Side-chain changes in a minibinder for a DUF5405 protein

The target was a DUF5405 domain-containing protein from Oscillospiraceae, possibly just one domain of it.

Target sequence: MINLTLGDYRICTLENGTIALCERHIISKRSSPNLGKTVERVIGHHSSLKSALSAYTAREMASDDYCAETVEQLEAVLDNIASRIEKALEGINHD

Starting binder sequence: SRLRRYQRLLSLARQLRARLQAEARRGGGGRVARKRAMLIFNATVLIRYLQRMIRIEKARIAQ

Co-folded model of the target and the binder:
Amino acid sequence: MINLTLGDYRICTLENGTIALCERHIISKRSSPNLGKTVERVIGHHSSLKSALSAYTAREMASDDYCAETVEQLEAVLDNIASRIEKALEGINHD
Amino acid sequence: SRLRRYQRLLSLARQLRARLQAEARRGGGGRVARKRAMLIFNATVLIRYLQRMIRIEKARIAQ
């Protein structure tokens, strides 16, 4: 059973065996009785971990509004994402 | 412009991926090779994303 935390995202196995990509949000509507609470929304369904990780990477890159101007700066951004994934996968191997 | 920025990023991502792929062909294993493979994967995702965004932006400008 997969359960990876990747910043504001989570990748997990659903009951039917499908892999979900989820995004965490904090409720900011002032009139909501749940103001300040964290909710999680499924934003994608995937047949494999690789597909879910690809979608996660695309989300991170889209959300960062990239300002990389050199190959070295871009490498650093992608390396940070890769390190986050590696760390999350190490957690699975422990259990 | 947004289009020019996407095209510049695409060029950088392709250069990075080509360099990493060349390094992978020279060999190596273990943690370094795994990290490089992840970087190649991430660069490939970025290239595909930017190609899509360029297509969208060109269509918007043509309106």

All structures and binding effects described here were predicted by computer, and none was measured in an experiment.

The first variant changed A to K at position 13, in the binder's first helix, where the alanine only grazed the target's L74. It came out far behind in the prediction, so the starting design remained the reference, the best design so far. The variant could not be placed on the target with confidence. A long, charged lysine probably did not fit beside that leucine.

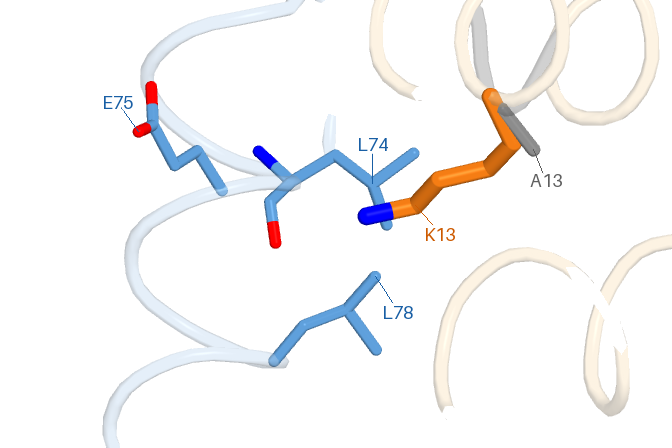
A to K at position 13, overlaid on the earlier design's pose near target L74, E75 and L78, with the old side chain gray, the new one orange and target residues blue. These views use one predicted model apiece and draw its polar contacts as dashes; the text counts only contacts that most of the models share.

One turn along the helix came L to E at position 16. This leucine rested against the target's V71, L74 and E75. The predicted effect was strongly negative, and no reliable bound arrangement emerged. Burying a carboxylate against nonpolar side chains is costly, which was the likely problem.

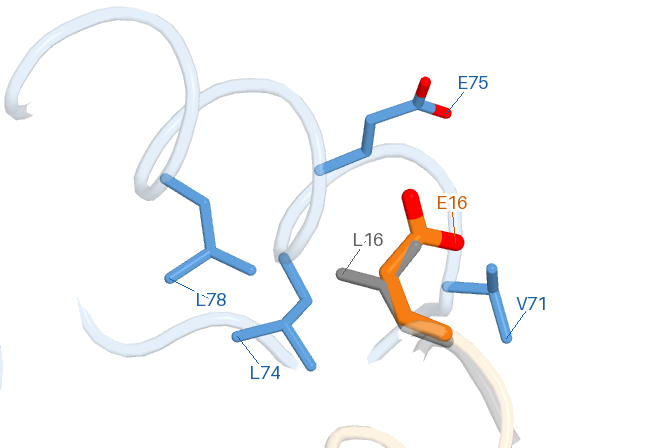
L to E at position 16, with target V71, L74, E75 and L78.

In the binder's second helix, F to W at position 41 enlarged a ring that lay on the target's K50, L53 and S54. The prediction was essentially unchanged, and the reference kept phenylalanine. Tryptophan touched the same residues, while the binder's V45 lost contact with target A58. The site seemed to have room for a bigger ring but nothing more to offer it.

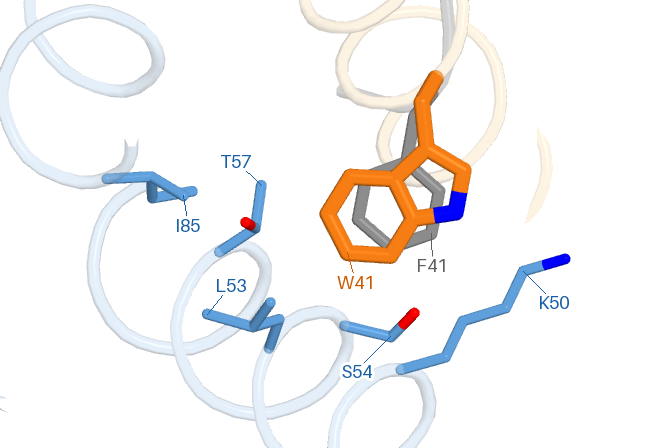
F to W at position 41, with target K50, L53, S54, T57 and I85.

The next change, R to K at position 31 of the second helix, replaced an arginine that formed salt bridges with the target's E86 and E90. This variant came out about level and was not adopted. Lysine made no lasting contact with the target, and the binder's L12 also lost touch with target V71. Those salt bridges apparently contributed little, as is common for charge pairs exposed to water.

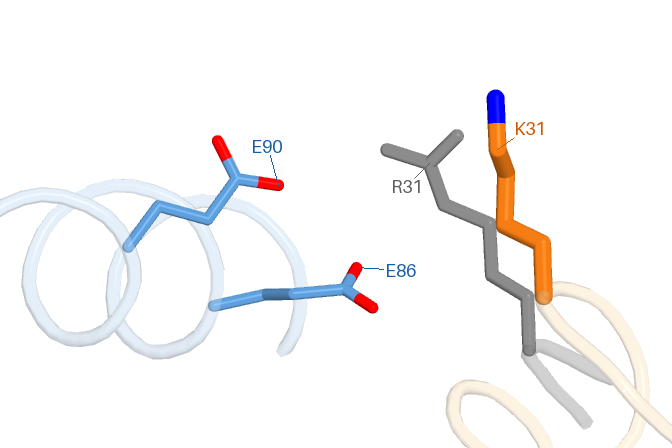
R to K at position 31, with target E86 and E90.

With L to Q at position 16, a neutral amide replaced the leucine lying on target V71, L74 and E75. The variant fell far behind in the prediction, and its placement on the target was uncertain. Since glutamine carries no charge, glutamate's charge could hardly have been the whole problem. Losing leucine's nonpolar surface was a better explanation for both.

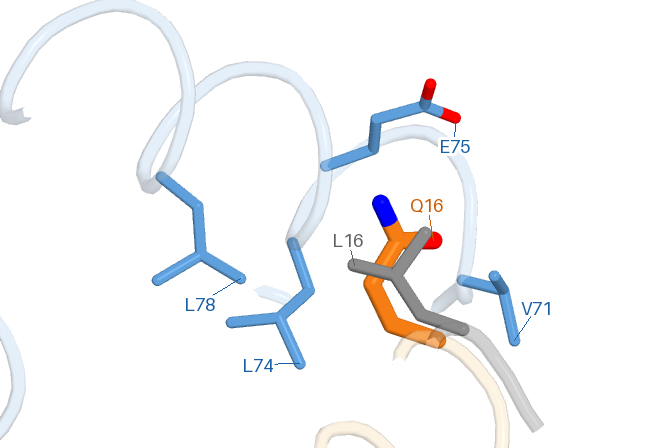
L to Q at position 16, with target V71, L74, E75 and L78.

Then L to R at position 16 put a positive charge in place of the same leucine, beside target V71, L74 and E75. Here too the predicted effect was strongly negative, with no trustworthy model of the complex. Arginine might in principle have paired with E75, but acidic, neutral polar and basic replacements had now all fared alike. The patch appeared to need a hydrophobic partner.

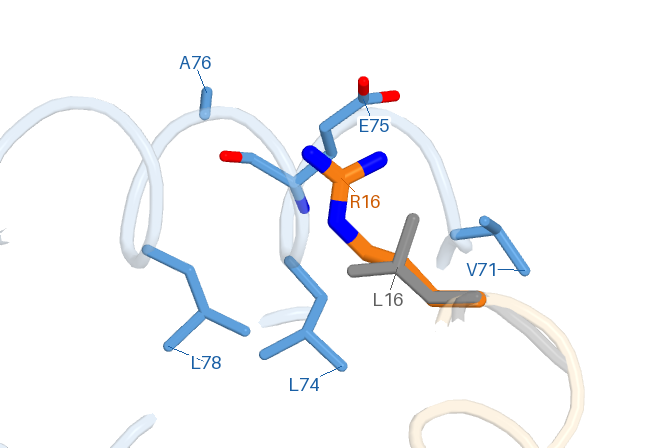
L to R at position 16, overlaid on the earlier design's pose, with target V71, L74, E75, A76 and L78.

In the second helix, K to R at position 35 replaced a lysine that made a salt bridge to target D79 and a hydrogen bond to S83. The predicted effect was positive, and this variant became the reference. Arginine bridged to both D79 and E86, hydrogen-bonded to the backbone of D79, and lay across A82 and S83. Its broad guanidinium group can donate hydrogen bonds in several directions, which probably suited a site flanked by acids.

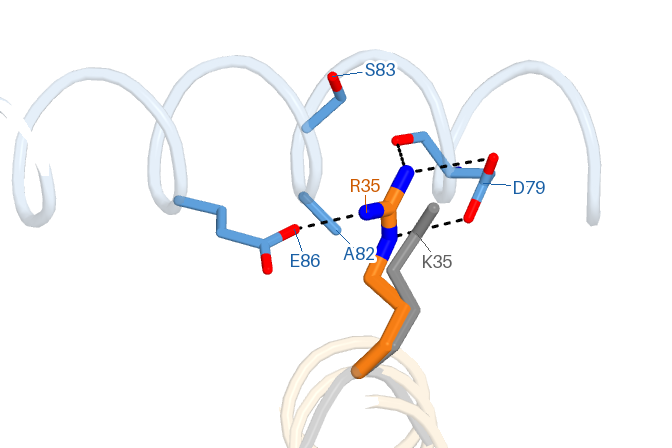
K to R at position 35, with target D79, A82, S83 and E86.

Working from that design, R to I at position 35 exchanged the arginine spanning target D79 and E86 for a branched hydrocarbon. It came out behind in the prediction, and arginine stayed. Isoleucine only brushed the two acidic residues. It presumably lacked both the reach and the charge to engage them.

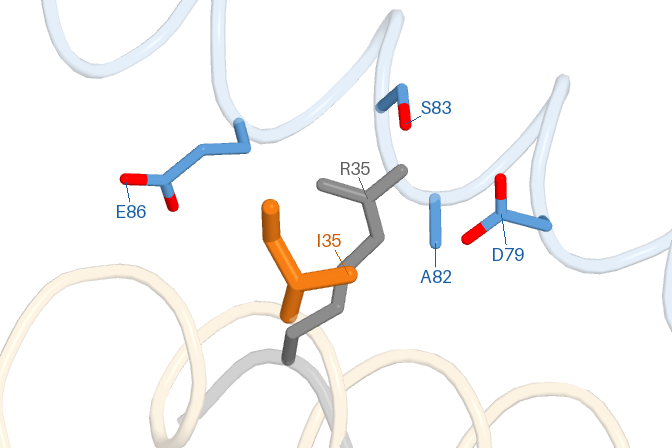
R to I at position 35, with target D79, A82, S83 and E86.

Further along the second helix was L to T at position 46, where leucine pressed against the target's M61 and L74. This variant came out far ahead in the prediction and took over as the reference, carrying R35 with it. Threonine kept the contact with M61 but gave up L74, and the binder's Y49 now reached M61 too. Leucine may have been too bulky here, with the smaller residue letting the helix settle against the target. A hydrophobic contact, then, was not necessarily a useful one.

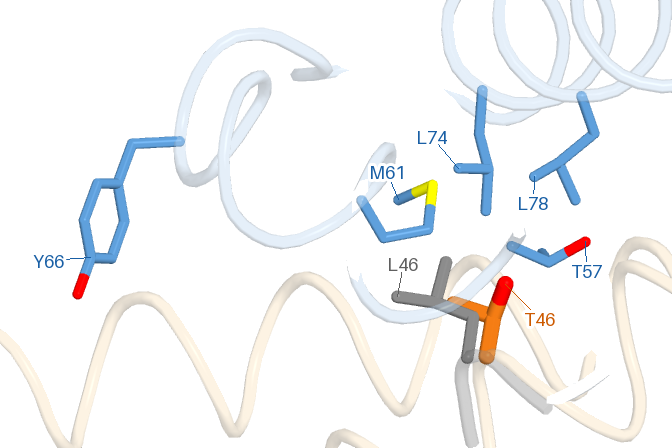
L to T at position 46, with target T57, M61, Y66, L74 and L78.

Back in the first helix, L to N at position 12 altered a residue that sat against the target's loop residues E69 and T70 and the adjoining V71. The predicted effect was neutral, so leucine was retained. Asparagine still touched V71 and made a hydrogen bond to the backbone of E69. That bond may have offset the lost packing, at a site evidently more tolerant of polarity than position 16.

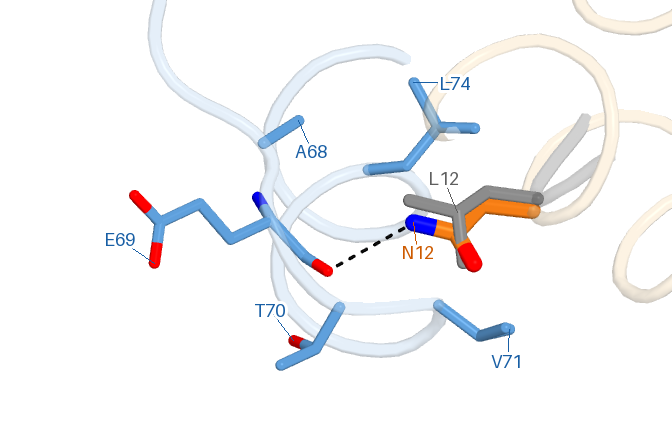
L to N at position 12, with target A68, E69, T70, V71 and L74.

A turn earlier, R to F at position 8 removed an arginine that had a salt bridge to target E69. The variant finished roughly even with the reference and was set aside. The phenyl ring leaned on E69 instead. That such different side chains served equally suggested that little depended on this contact.

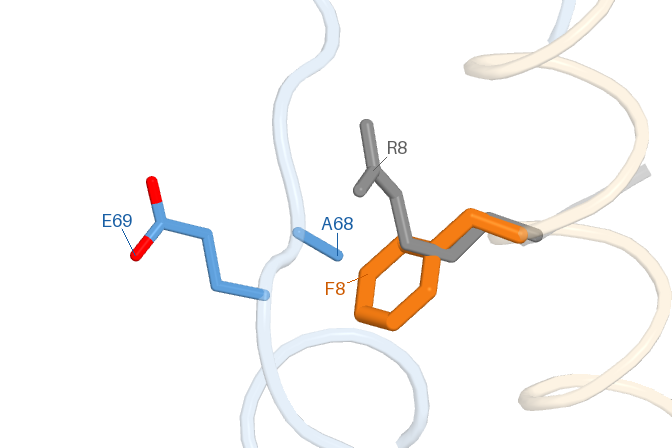
R to F at position 8, with target A68 and E69.

The change of R to K at position 31 was then made in the design carrying R35 and T46, where the arginine still paired with target E86 and E90. Once more the prediction hardly moved, and the reference stood. Lysine again found no stable partner on the target. The same result in two backgrounds strengthened the inference that these salt bridges were dispensable.

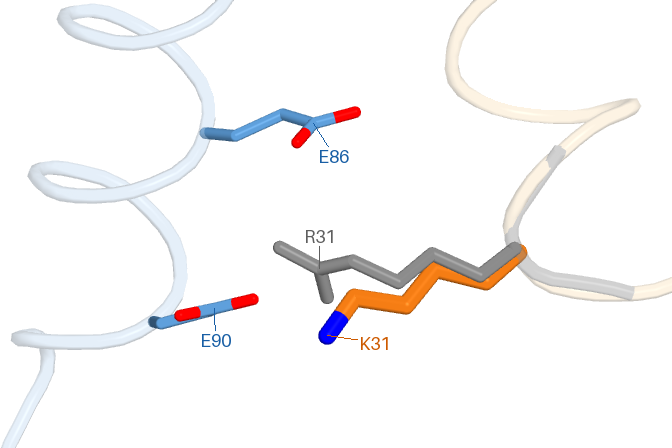
R to K at position 31 in the later design, with target E86 and E90.

Next, R to M at position 35 substituted a long, uncharged chain for the arginine that bonded to target D79 and E86 and covered A82 and S83. The predicted effect was negative. Methionine lay against A82 and E86 but formed no salt bridge or hydrogen bond. Length and packing alone, it seemed, could not replace arginine's polar interactions.

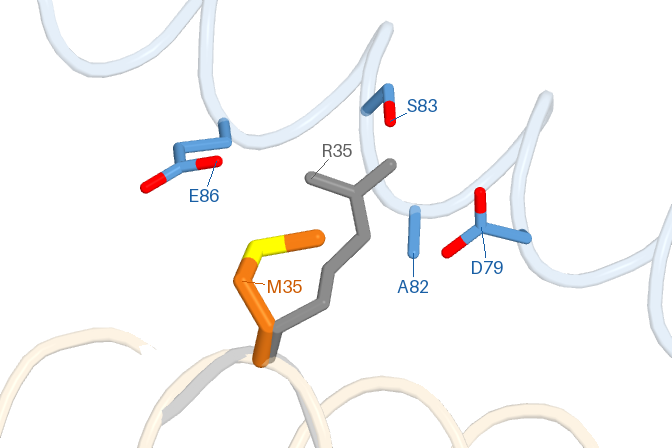
R to M at position 35, with target D79, A82, S83 and E86.

With T to N at position 46, an amide replaced the threonine touching target M61. This came out behind in the prediction, and threonine remained. Asparagine kept the M61 contact and added a hydrogen bond to target Y66, but the binder's Y49 lost its hold on M61. Both leucine and asparagine had lacked that tyrosine contact, so threonine's compact shape may have mattered more than an extra hydrogen bond.

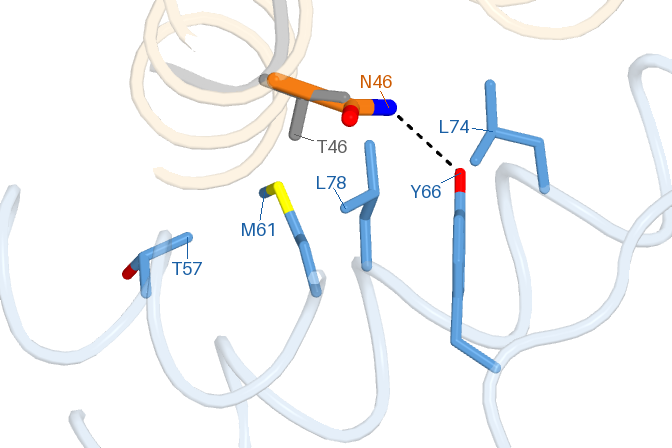
T to N at position 46, with target T57, M61, Y66, L74 and L78.

Another variant made the change R to V at position 35, removing the arginine that linked target D79 and E86. It trailed the reference by a wide margin in the prediction. Valine scarcely reached D79, and the contact between the binder's Y49 and target M61 disappeared as well. As the shortest residue tried here, and an uncharged one, it probably supplied neither arginine's polar bonds nor methionine's packing.

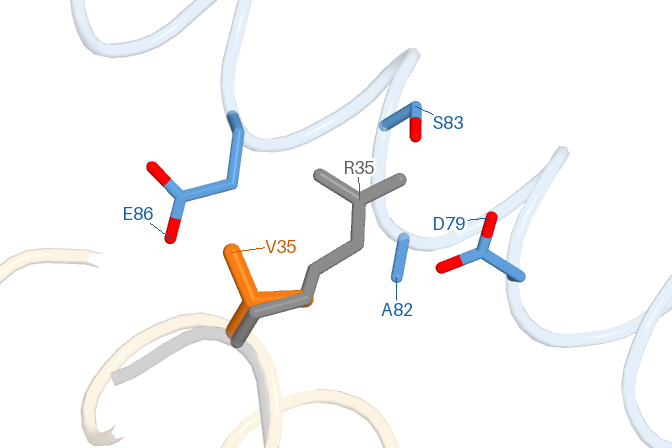
R to V at position 35, with target D79, A82, S83 and E86.

In the first helix, L to V at position 12 shortened the side chain resting on target E69, T70 and V71. There was no appreciable predicted effect, and the reference was unchanged. Valine touched T70, V71 and L74, trading the E69 contact for one on the target's helix. Like asparagine, it suggested that this position could be filled in several ways.

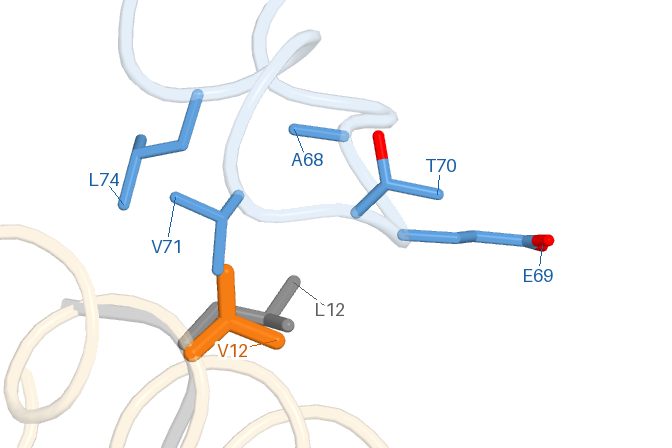
L to V at position 12, with target A68, E69, T70, V71 and L74.

Midway along the second helix came N to H at position 42. The asparagine hydrogen-bonded to target T57 and to the backbone of L78, and nestled against both residues. The predicted effect was negative, so asparagine was kept. Histidine touched S54 and T57 but made neither hydrogen bond. The binder's R35 came away from target A82 and S83, and its M38 from I85, while its R5 gained a salt bridge to target D64 and hydrogen bonds to the backbone of A62 and S63. The larger ring probably shifted the binder, and the new contacts did not make up for the losses.

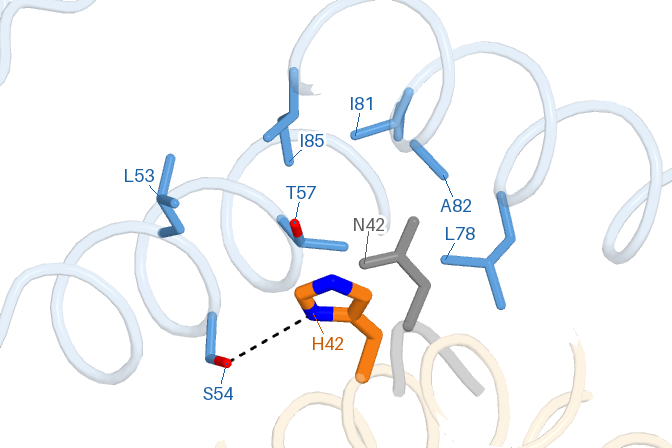
N to H at position 42, with target L53, S54, T57, L78, I81, A82 and I85.

One turn on, V to A at position 45 trimmed a side chain that sat on the target's S54, T57 and A58. The variant came out ahead in the prediction and became the reference. Alanine kept S54 and T57 and no longer touched A58. Contacts alone did not explain the gain. Less bulk may have eased the fit between the helices, and alanine also favors a helix more than valine does.

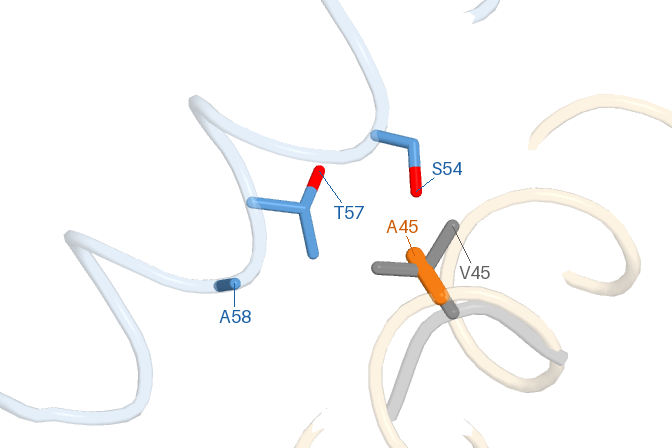
V to A at position 45, with target S54, T57 and A58.

That variant was the best design overall. It carried K to R at position 35, L to T at position 46 and V to A at position 45, and came out far ahead of the start in the prediction, with a confidently modelled interface.

Final binder sequence: SRLRRYQRLLSLARQLRARLQAEARRGGGGRVARRRAMLIFNATATIRYLQRMIRIEKARIAQ

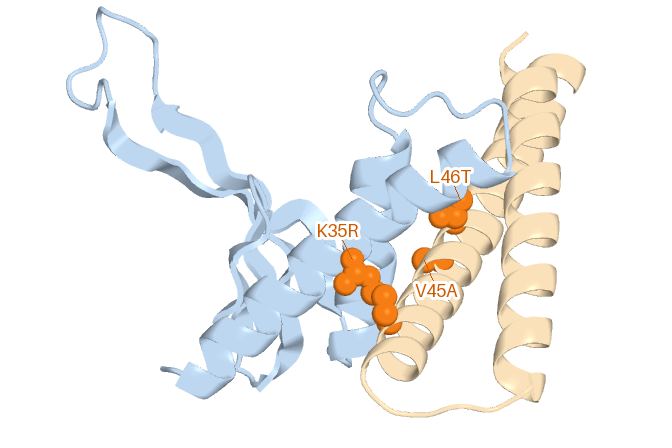
The whole final complex, with the target pale blue, the binder pale orange and the side chains that differ from the start shown as orange spheres.

For this target, the predictions favored a hydrophobic leucine at binder position 16, against target V71 and L74. They favored arginine at binder position 35, between target D79 and E86, and asparagine at 42, bonding to target T57 and the backbone of L78. Compact residues did best further along that helix, with alanine at 45 facing target S54 and T57, and threonine at 46 facing M61. An aromatic ring at binder position 41 covered target K50, L53 and S54, with phenylalanine and tryptophan about equal. The binder's L9, Q15, R19, M38, L39 and Y49 completed the modelled interface, though none was varied.

Binder positions 8, 12 and 31 tolerated the changes tried without benefiting. The predictions argued against lysine at 13, polar or charged residues at 16, nonpolar residues at 35, histidine at 42, and returning to bulkier side chains at 45 and 46. They favored a close fit and well-placed polar bonds over simply adding contacts.